Designing a minibinder against prefoldin subunit alpha 2

A helical surface that mixes nonpolar and charged side chains poses two problems at once: a binder must shield the greasy patches from water, and it must give nearby charges either a partner or room to stay solvated. This site on prefoldin subunit alpha 2 from Methanocaldococcus jannaschii is such a surface, and the binder is a 94-residue miniprotein.

Target sequence: MVNEVIDINEAVRAYIAQIEGLRAEIGRLDATIATLRQSLATLKSLKTLGEGKTVLVPVGSIAQVEMKVEKMDKVVVSVGQNISAELEYEEALKYIEDEIKKLLTFRLVLEQAIAELYAKIEDLIAEAQQTSEEEKAEEEENEEKAE

Starting binder sequence: SSSDEEVTFVTEDGEEFTITIDNMPEVLEAMRKDLKKILKRRGGDASDLEAADEFFSFLISSSPRILSPSVLLIFYDDGVENPAFLKKIRELIQ

Structure prediction before any mutation:
Amino acid sequence: MVNEVIDINEAVRAYIAQIEGLRAEIGRLDATIATLRQSLATLKSLKTLGEGKTVLVPVGSIAQVEMKVEKMDKVVVSVGQNISAELEYEEALKYIEDEIKKLLTFRLVLEQAIAELYAKIEDLIAEAQQTSEEEKAEEEENEEKAE
Amino acid sequence: SSSDEEVTFVTEDGEEFTITIDNMPEVLEAMRKDLKKILKRRGGDASDLEAADEFFSFLISSSPRILSPSVLLIFYDDGVENPAFLKKIRELIQ
Repeated sequence: MVNEVIDINEAVRAYIAQIEGLRAEIGRLDATIATLRQSLATLKSLKTLGEGKTVLVPVGSIAQVEMKVEKMDKVVVSVGQNISAELEYEEALKYIEDEIKKLLTFRLVLEQAIAELYAKIEDLIAEAQQTSEEEKAEEEENEEKAE
Repeated sequence: SSSDEEVTFVTEDGEEFTITIDNMPEVLEAMRKDLKKILKRRGGDASDLEAADEFFSFLISSSPRILSPSVLLIFYDDGVENPAFLKKIRELIQ
């Protein structure tokens, strides 16, 4: 029995498992990006359409309080572990936009890693096929000579 | 419980890290240092070392909570086995 065939199948399965892990990471990344995009859209809407108007503000999960949206010149943004910064509105937008851009860039990195793993799988399959065809051609040539 | 596997990173010097959310920045710094050391030993040029440094700096500046431990090992192992991958990534993160 040829152990090389068994090792190739195990390598391919390992690469596929890595691809699935990277895809799961992309899924979590997309969820975070969607949340940040929603936060960005909400901030823009409150600044443009809600300044000076009354909105309902949730208090916990079961209550709401009417509050008037005053000036939105400043926004408090979570910028680290238990750290928040008060930013000018435009700076807050830029901070969130920059975070989305970093996550989109990381998403591209994950896609490139997946592409690399697929290329490794294709190389393994091609090498196995080439070896099998060379062995087959040698056997056919030897049979012709043994007439 | 669905978290039975521990993900462990071992440096070339034999220092071991069980990768957790709490120590992720420390592990990323250790990976950066260890990878650069390996690449320099193998005769990697300044471009290889810069690509490794820039990639792990990008990871450190990103939110560690998004990164899973097994994905970090995939990136580290690819950097060791295929420095050209990190050069390709360099263009994406710029």

The target offers nonpolar residues such as Leu22, Leu103, Phe106, Val109 and Ala113, alongside the charged Glu25, Arg28, Glu99, Glu116 and Lys120. Each variant is compared with the parent, meaning the best design up to that point, and every change is made in the binder. All structures and effects come from comparing computed models of the interface, not from measurement.

Variant 1. Changing Phe58 to His and Phe85 to Ile is predicted to be very harmful, so the starting design remains the parent. In the parent, Phe58 in helix 2 rests on target Thr105 and Phe106, while Phe85 in helix 4 covers target Gln112 and Ala113. The variant cannot be placed reliably on the target, leaving no new contacts to inspect. Disturbing two nonpolar contacts at once is a plausible cause.

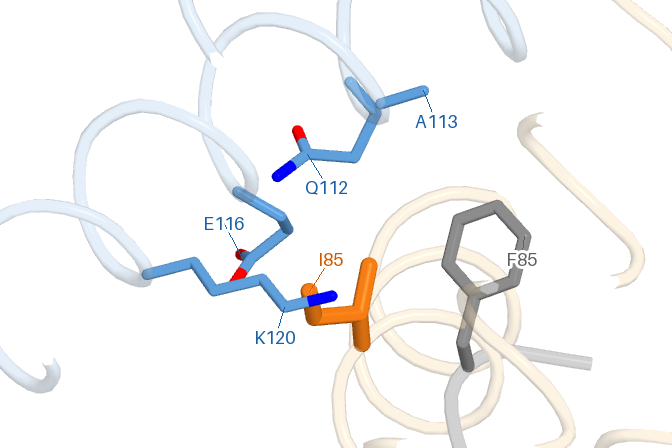
Phe85 to Ile, with the old side chain in gray, the new one in orange, and target Gln112, Ala113, Glu116 and Lys120 in blue. These views use one predicted model apiece and draw its polar contacts as dashes; only those that persist from model to model count as bonds in the text.

Variant 2. Ser68 to Ala with Val71 to Ser is strongly disfavored by the calculation and is dropped. The parent's loop residue Ser68 hydrogen-bonds to target Glu25 through both backbone and side chain, and Val71 in helix 3 lies against target Leu22 and Glu25. No dependable arrangement emerges for the variant. The pair removes a bonding hydroxyl and puts another where a nonpolar group was, and either could be costly.

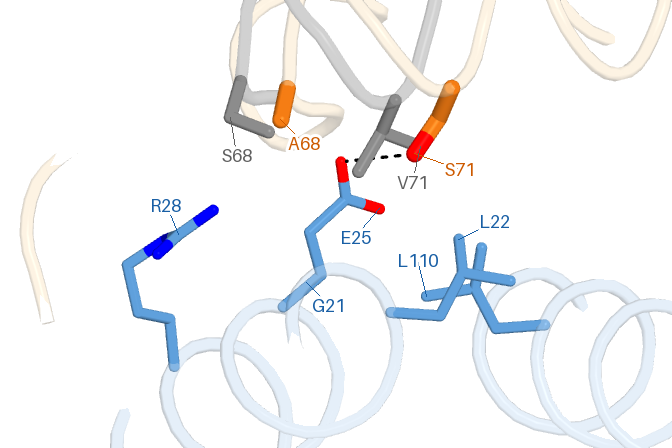
Val71 to Ser and Ser68 to Ala, near target Leu22, Glu25, Arg28 and Leu110.

Variant 3. Phe85 to Asn and Lys88 to Tyr, both in helix 4, are expected to hurt badly, and the parent stands. Phe85 lies on target Gln112 and Ala113, whereas Lys88 only grazes that glutamine. Putting a small polar amide at 85 may sacrifice useful nonpolar surface, but the modelled complex is too uncertain to confirm this.

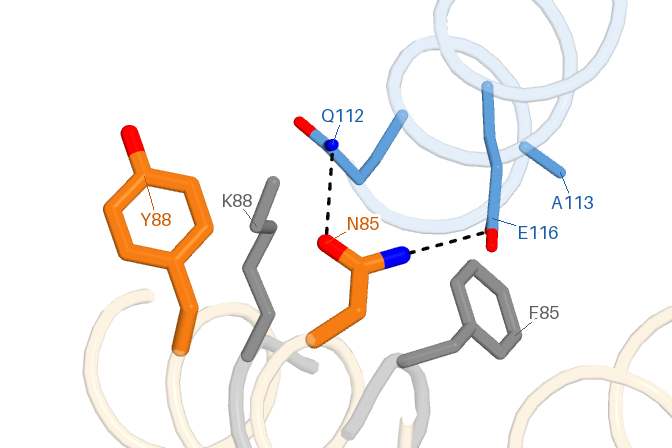
Phe85 to Asn and Lys88 to Tyr, beside target Gln112, Ala113 and Glu116.

Variant 4. The loop changes Ser68 to Arg and Asn82 to Tyr are predicted to impair binding and are not kept. Arg68 retains the backbone hydrogen bond to target Glu25, forms a salt bridge with it and bonds to the backbone of target Gly21, but it also presses against the positive target Arg28. Tyr82 leans on target Lys120, giving up the asparagine's hydrogen bond to target Glu116. Charge repulsion and that lost bond may outweigh the additions.

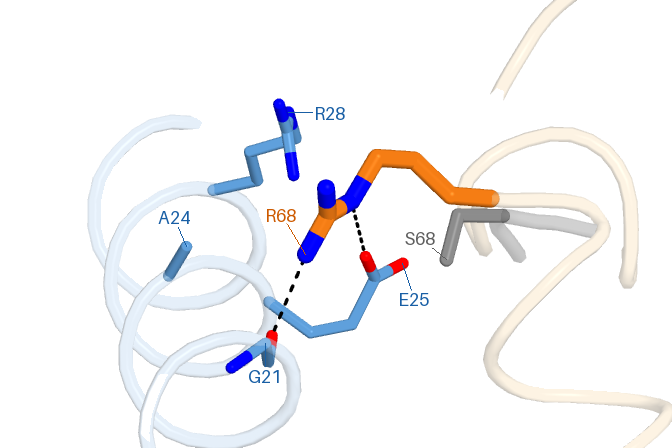
Ser68 to Arg, with target Gly21, Ala24, Glu25 and Arg28.

Variant 5. Together, Phe58 to Met and Ile93 to Gln are predicted to be severely damaging, leaving the parent in place. Ile93 in helix 4 hardly reaches target Thr105, while Phe58 sits against both that residue and target Phe106. With no trustworthy model of the new interface, suspicion falls on exchanging a rigid ring for a flexible chain, though the two effects cannot be separated.

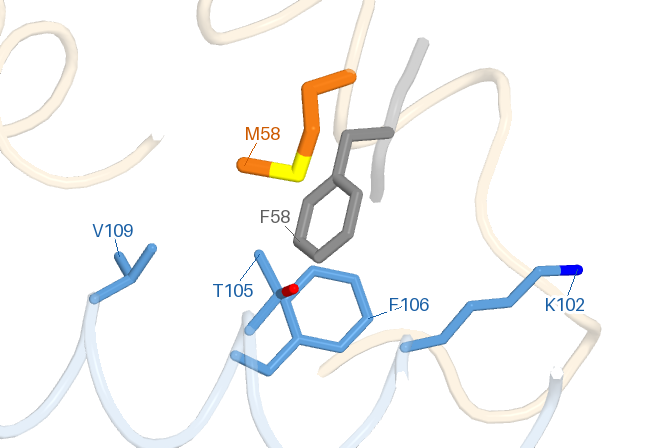
Phe58 to Met, facing target Lys102, Thr105, Phe106 and Val109.

Variant 6. Phe58 to Leu with Lys88 to Ala is predicted to impair binding greatly and is set aside. Again the binder finds no well-defined position. Since Lys88 makes only glancing contact with target Gln112, one reading is that target Thr105 and Phe106 suit a flat ring at binder position 58, and that hydrophobicity alone is not enough.

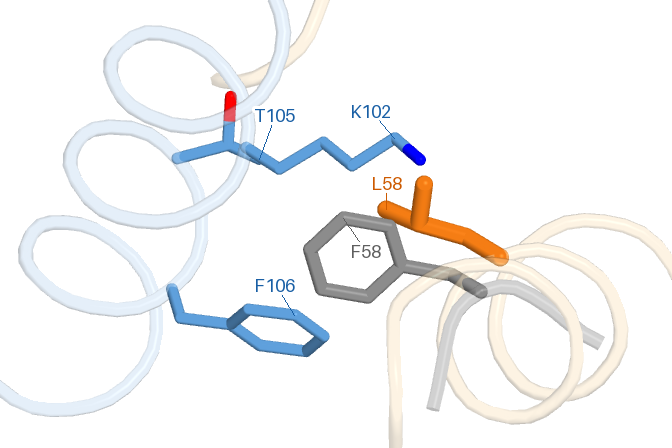
Phe58 to Leu, facing target Lys102, Thr105 and Phe106.

Variant 7. Leu67 to Glu and Ile89 to Phe are expected to help slightly, and this variant becomes the parent. Loop residue 67 keeps its backbone hydrogen bond to target Glu25 but trades contact with target Phe106 for a salt bridge to target Arg28. In helix 4, Phe89 touches target Val109, where isoleucine also reached target Gln112. Elsewhere, binder Arg65 and Glu81 gain salt bridges to target Glu99 and Lys120, respectively, while Ser68 loses its side-chain hydrogen bond. Better charge pairing may narrowly offset the losses.

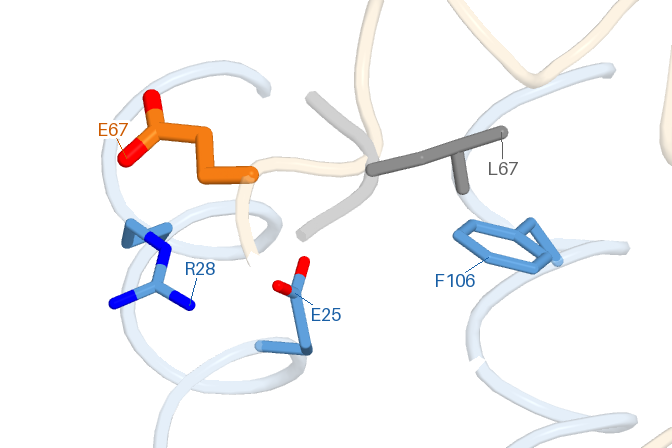
Leu67 to Glu, among target Glu25, Arg28 and Phe106.

Variant 8. Changing Arg65 to Tyr and Asp78 to Leu is predicted to be highly advantageous, and both are carried forward. At the end of helix 2, Tyr65 replaces the salt bridge to target Glu99 with a hydrogen bond, stays on target Leu103 and adds target Thr32. In helix 3, Asp78 pairs with target Lys120 in the parent but sits near the negative target Glu116; Leu78 instead nestles against target Ala113 and Lys120. Relieved repulsion and added nonpolar contact could both contribute, even as salt bridges disappear.

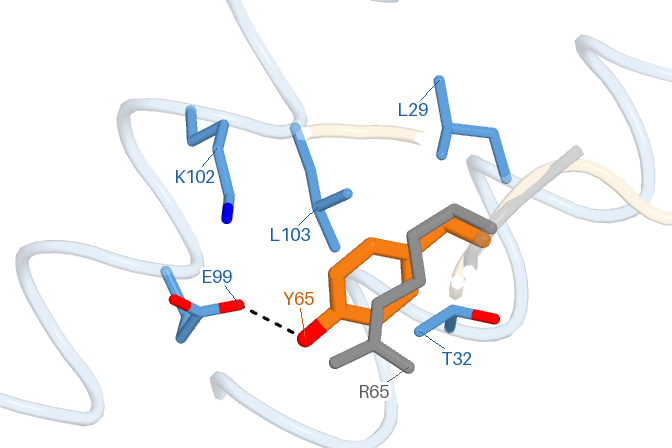
Arg65 to Tyr, with target Leu29, Thr32, Glu99, Lys102 and Leu103.

Variant 9. Tyr65 to Pro with Asn82 to Ser is disfavored by the calculation, so the parent is unchanged. Pro65 merely brushes target Glu25, abandoning the tyrosine's contacts with target Thr32, Glu99 and Leu103, although binder Ser63 and Pro64 partly fill in. Ser82 still hydrogen-bonds to target Glu116 and adds target Lys120, which makes the missing tyrosine the likelier cause.

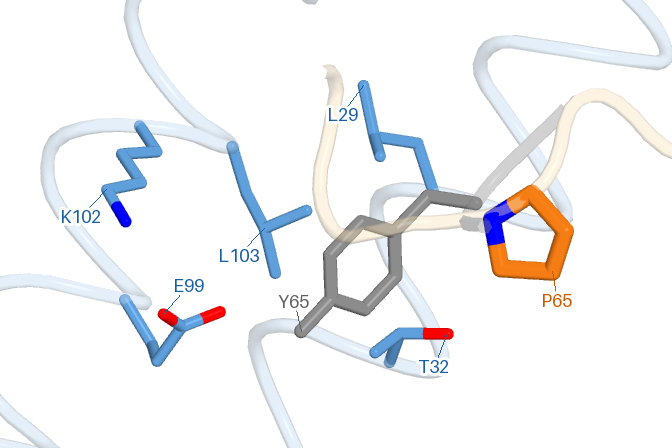
Tyr65 to Pro, with target Leu29, Thr32, Glu99, Lys102 and Leu103.

Variant 10. Glu67 to Gln and Phe85 to Leu are predicted to improve binding slightly, giving a new parent. Gln67 loses the salt bridge to target Arg28 but still lies against it and keeps the backbone bond to target Glu25. Leu85 holds on to target Glu116 while releasing target Gln112 and Ala113, and binder Phe75 now reaches that alanine. These contacts do not clearly explain the gain, but they suggest that neither the charge at 67 nor the ring at 85 is essential in this background.

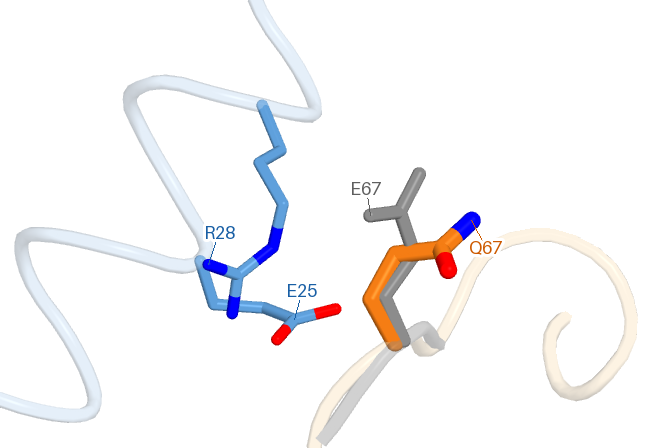
Glu67 to Gln, beside target Glu25 and Arg28.

Variant 11. Glu81 to Trp and Ile93 to Trp are expected to hurt, and neither is retained. Trp81 in helix 3 rests on target Lys120 in place of a salt bridge. Trp93 reaches target Val109, where isoleucine scarcely met the target, but binder Phe55 loses that valine and Tyr65 loses target Thr32. The bulky rings may be unsettling existing contacts as they make their own.

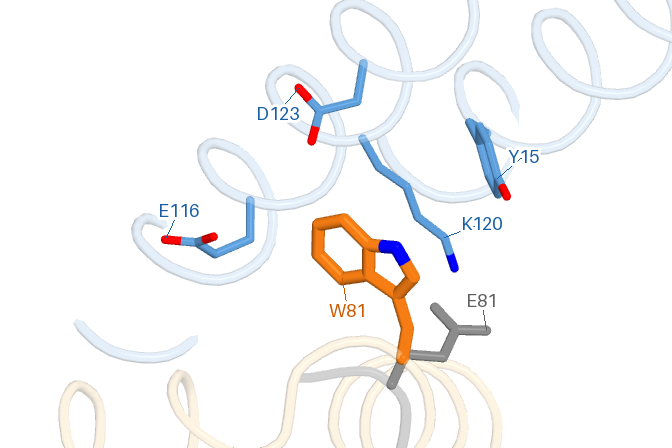
Glu81 to Trp, near target Tyr15, Glu116, Lys120 and Asp123.

Variant 12. Ile74 to Ala with Gly79 to Pro, both in helix 3, is predicted to be tolerated, with no real gain, so the parent stays. Ile74 touches target Gln18 and Leu22, whereas Ala74 only skims the glutamine. Position 79 has no consistent target contact in either form. Binder Leu78 picks up target Leu117 and Leu85 picks up target Gln112, which may compensate for the shorter side chain.

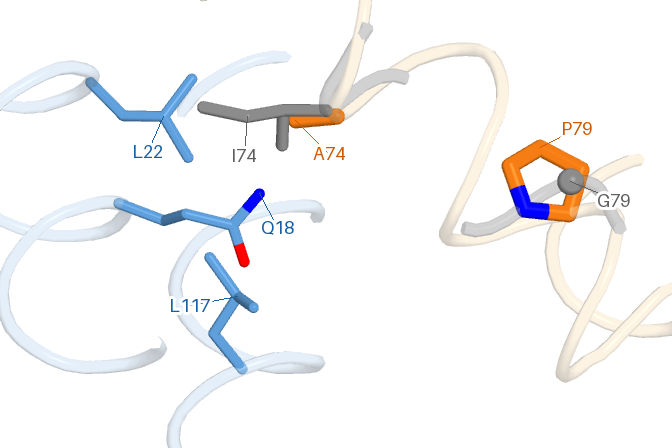
Ile74 to Ala and Gly79 to Pro, with target Gln18, Leu22 and Leu117.

Variant 13. Changing Ile66 to Lys and Phe89 to Val is predicted to be very damaging, and the pair is discarded. The parent's loop residue Ile66 lies on target Phe106; Lys66 instead makes a backbone hydrogen bond to target Arg28. Phe89 by now spans target Val109, Gln112 and Ala113, and valine fails to reach the last. Binder Phe58 also loses target Thr105. Thinner coverage of the nonpolar patch probably accounts for the result.

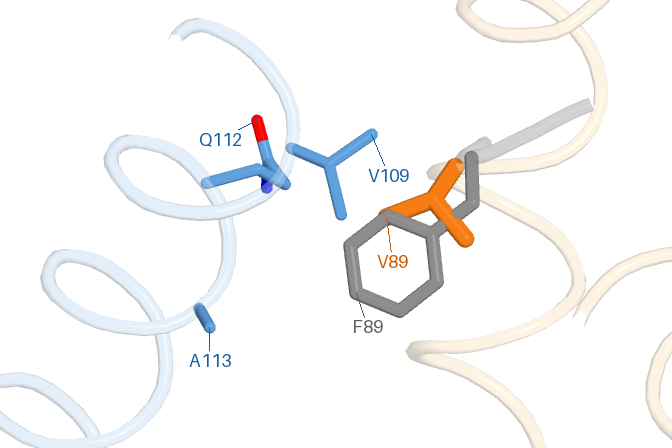
Phe89 to Val, opposite target Val109, Gln112 and Ala113.

Variant 14. Phe58 to Trp with Phe89 to Asp is predicted to be harmful and is not adopted. Trp58 preserves the contacts with target Thr105 and Phe106 and adds target Val109. Asp89 leaves target Val109 and Ala113 and has only a marginal contact with target Gln112. A short, charged group seems poorly suited to this surface, though tryptophan may carry its own cost.

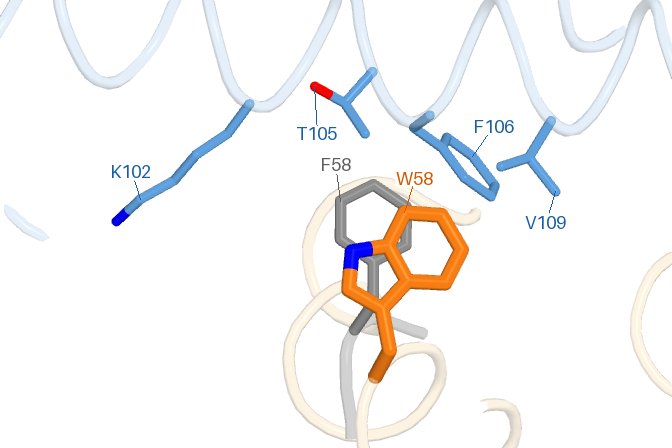
Phe58 to Trp, facing target Lys102, Thr105, Phe106 and Val109.

The best design overall is variant 10, which the calculation strongly favors over the start and models with a confident interface. Its net changes are Arg65 to Tyr, Leu67 to Gln, Asp78 to Leu, Phe85 to Leu and Ile89 to Phe.

Final binder sequence: SSSDEEVTFVTEDGEEFTITIDNMPEVLEAMRKDLKKILKRRGGDASDLEAADEFFSFLISSSPYIQSPSVLLIFYDLGVENPALLKKFRELIQ

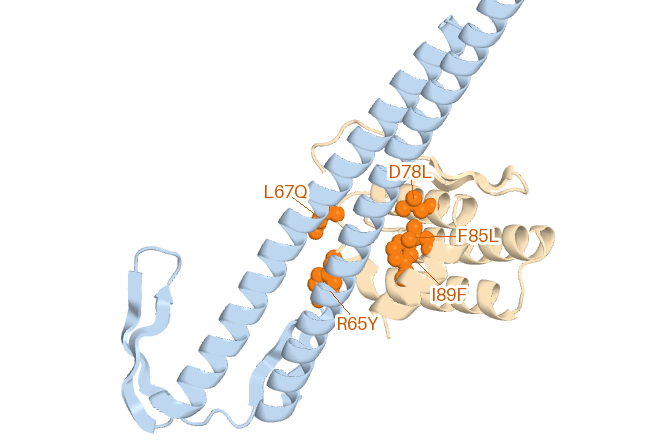
The final complex, with the target in pale blue, the binder in pale orange and side chains that differ from the start as orange spheres.

The predictions favor a binder that covers the target's Phe106, Val109 and Ala113 with sizeable nonpolar side chains: phenylalanine at 58 and 89, isoleucine at 66 and leucine at 78. Binder Phe55, Phe75 and Leu92 share this patch but are never varied, and Val71 extends the coverage to target Leu22. Leucine suffices at 85, and position 74 appears more forgiving.

Around that core, the models favor binder Tyr65 against target Glu99 and Leu103, a loop at 67 and 68 whose backbone bonds to target Glu25, and Glu81 and Asn82 as partners for target Lys120 and Glu116. They disfavor designs that put like charges beside target Arg28 or Glu116, replace Phe58, add tryptophans at 81 and 93, or place polar groups at 66, 71 or 89. Because the changes all come in pairs, each single-position preference remains an inference.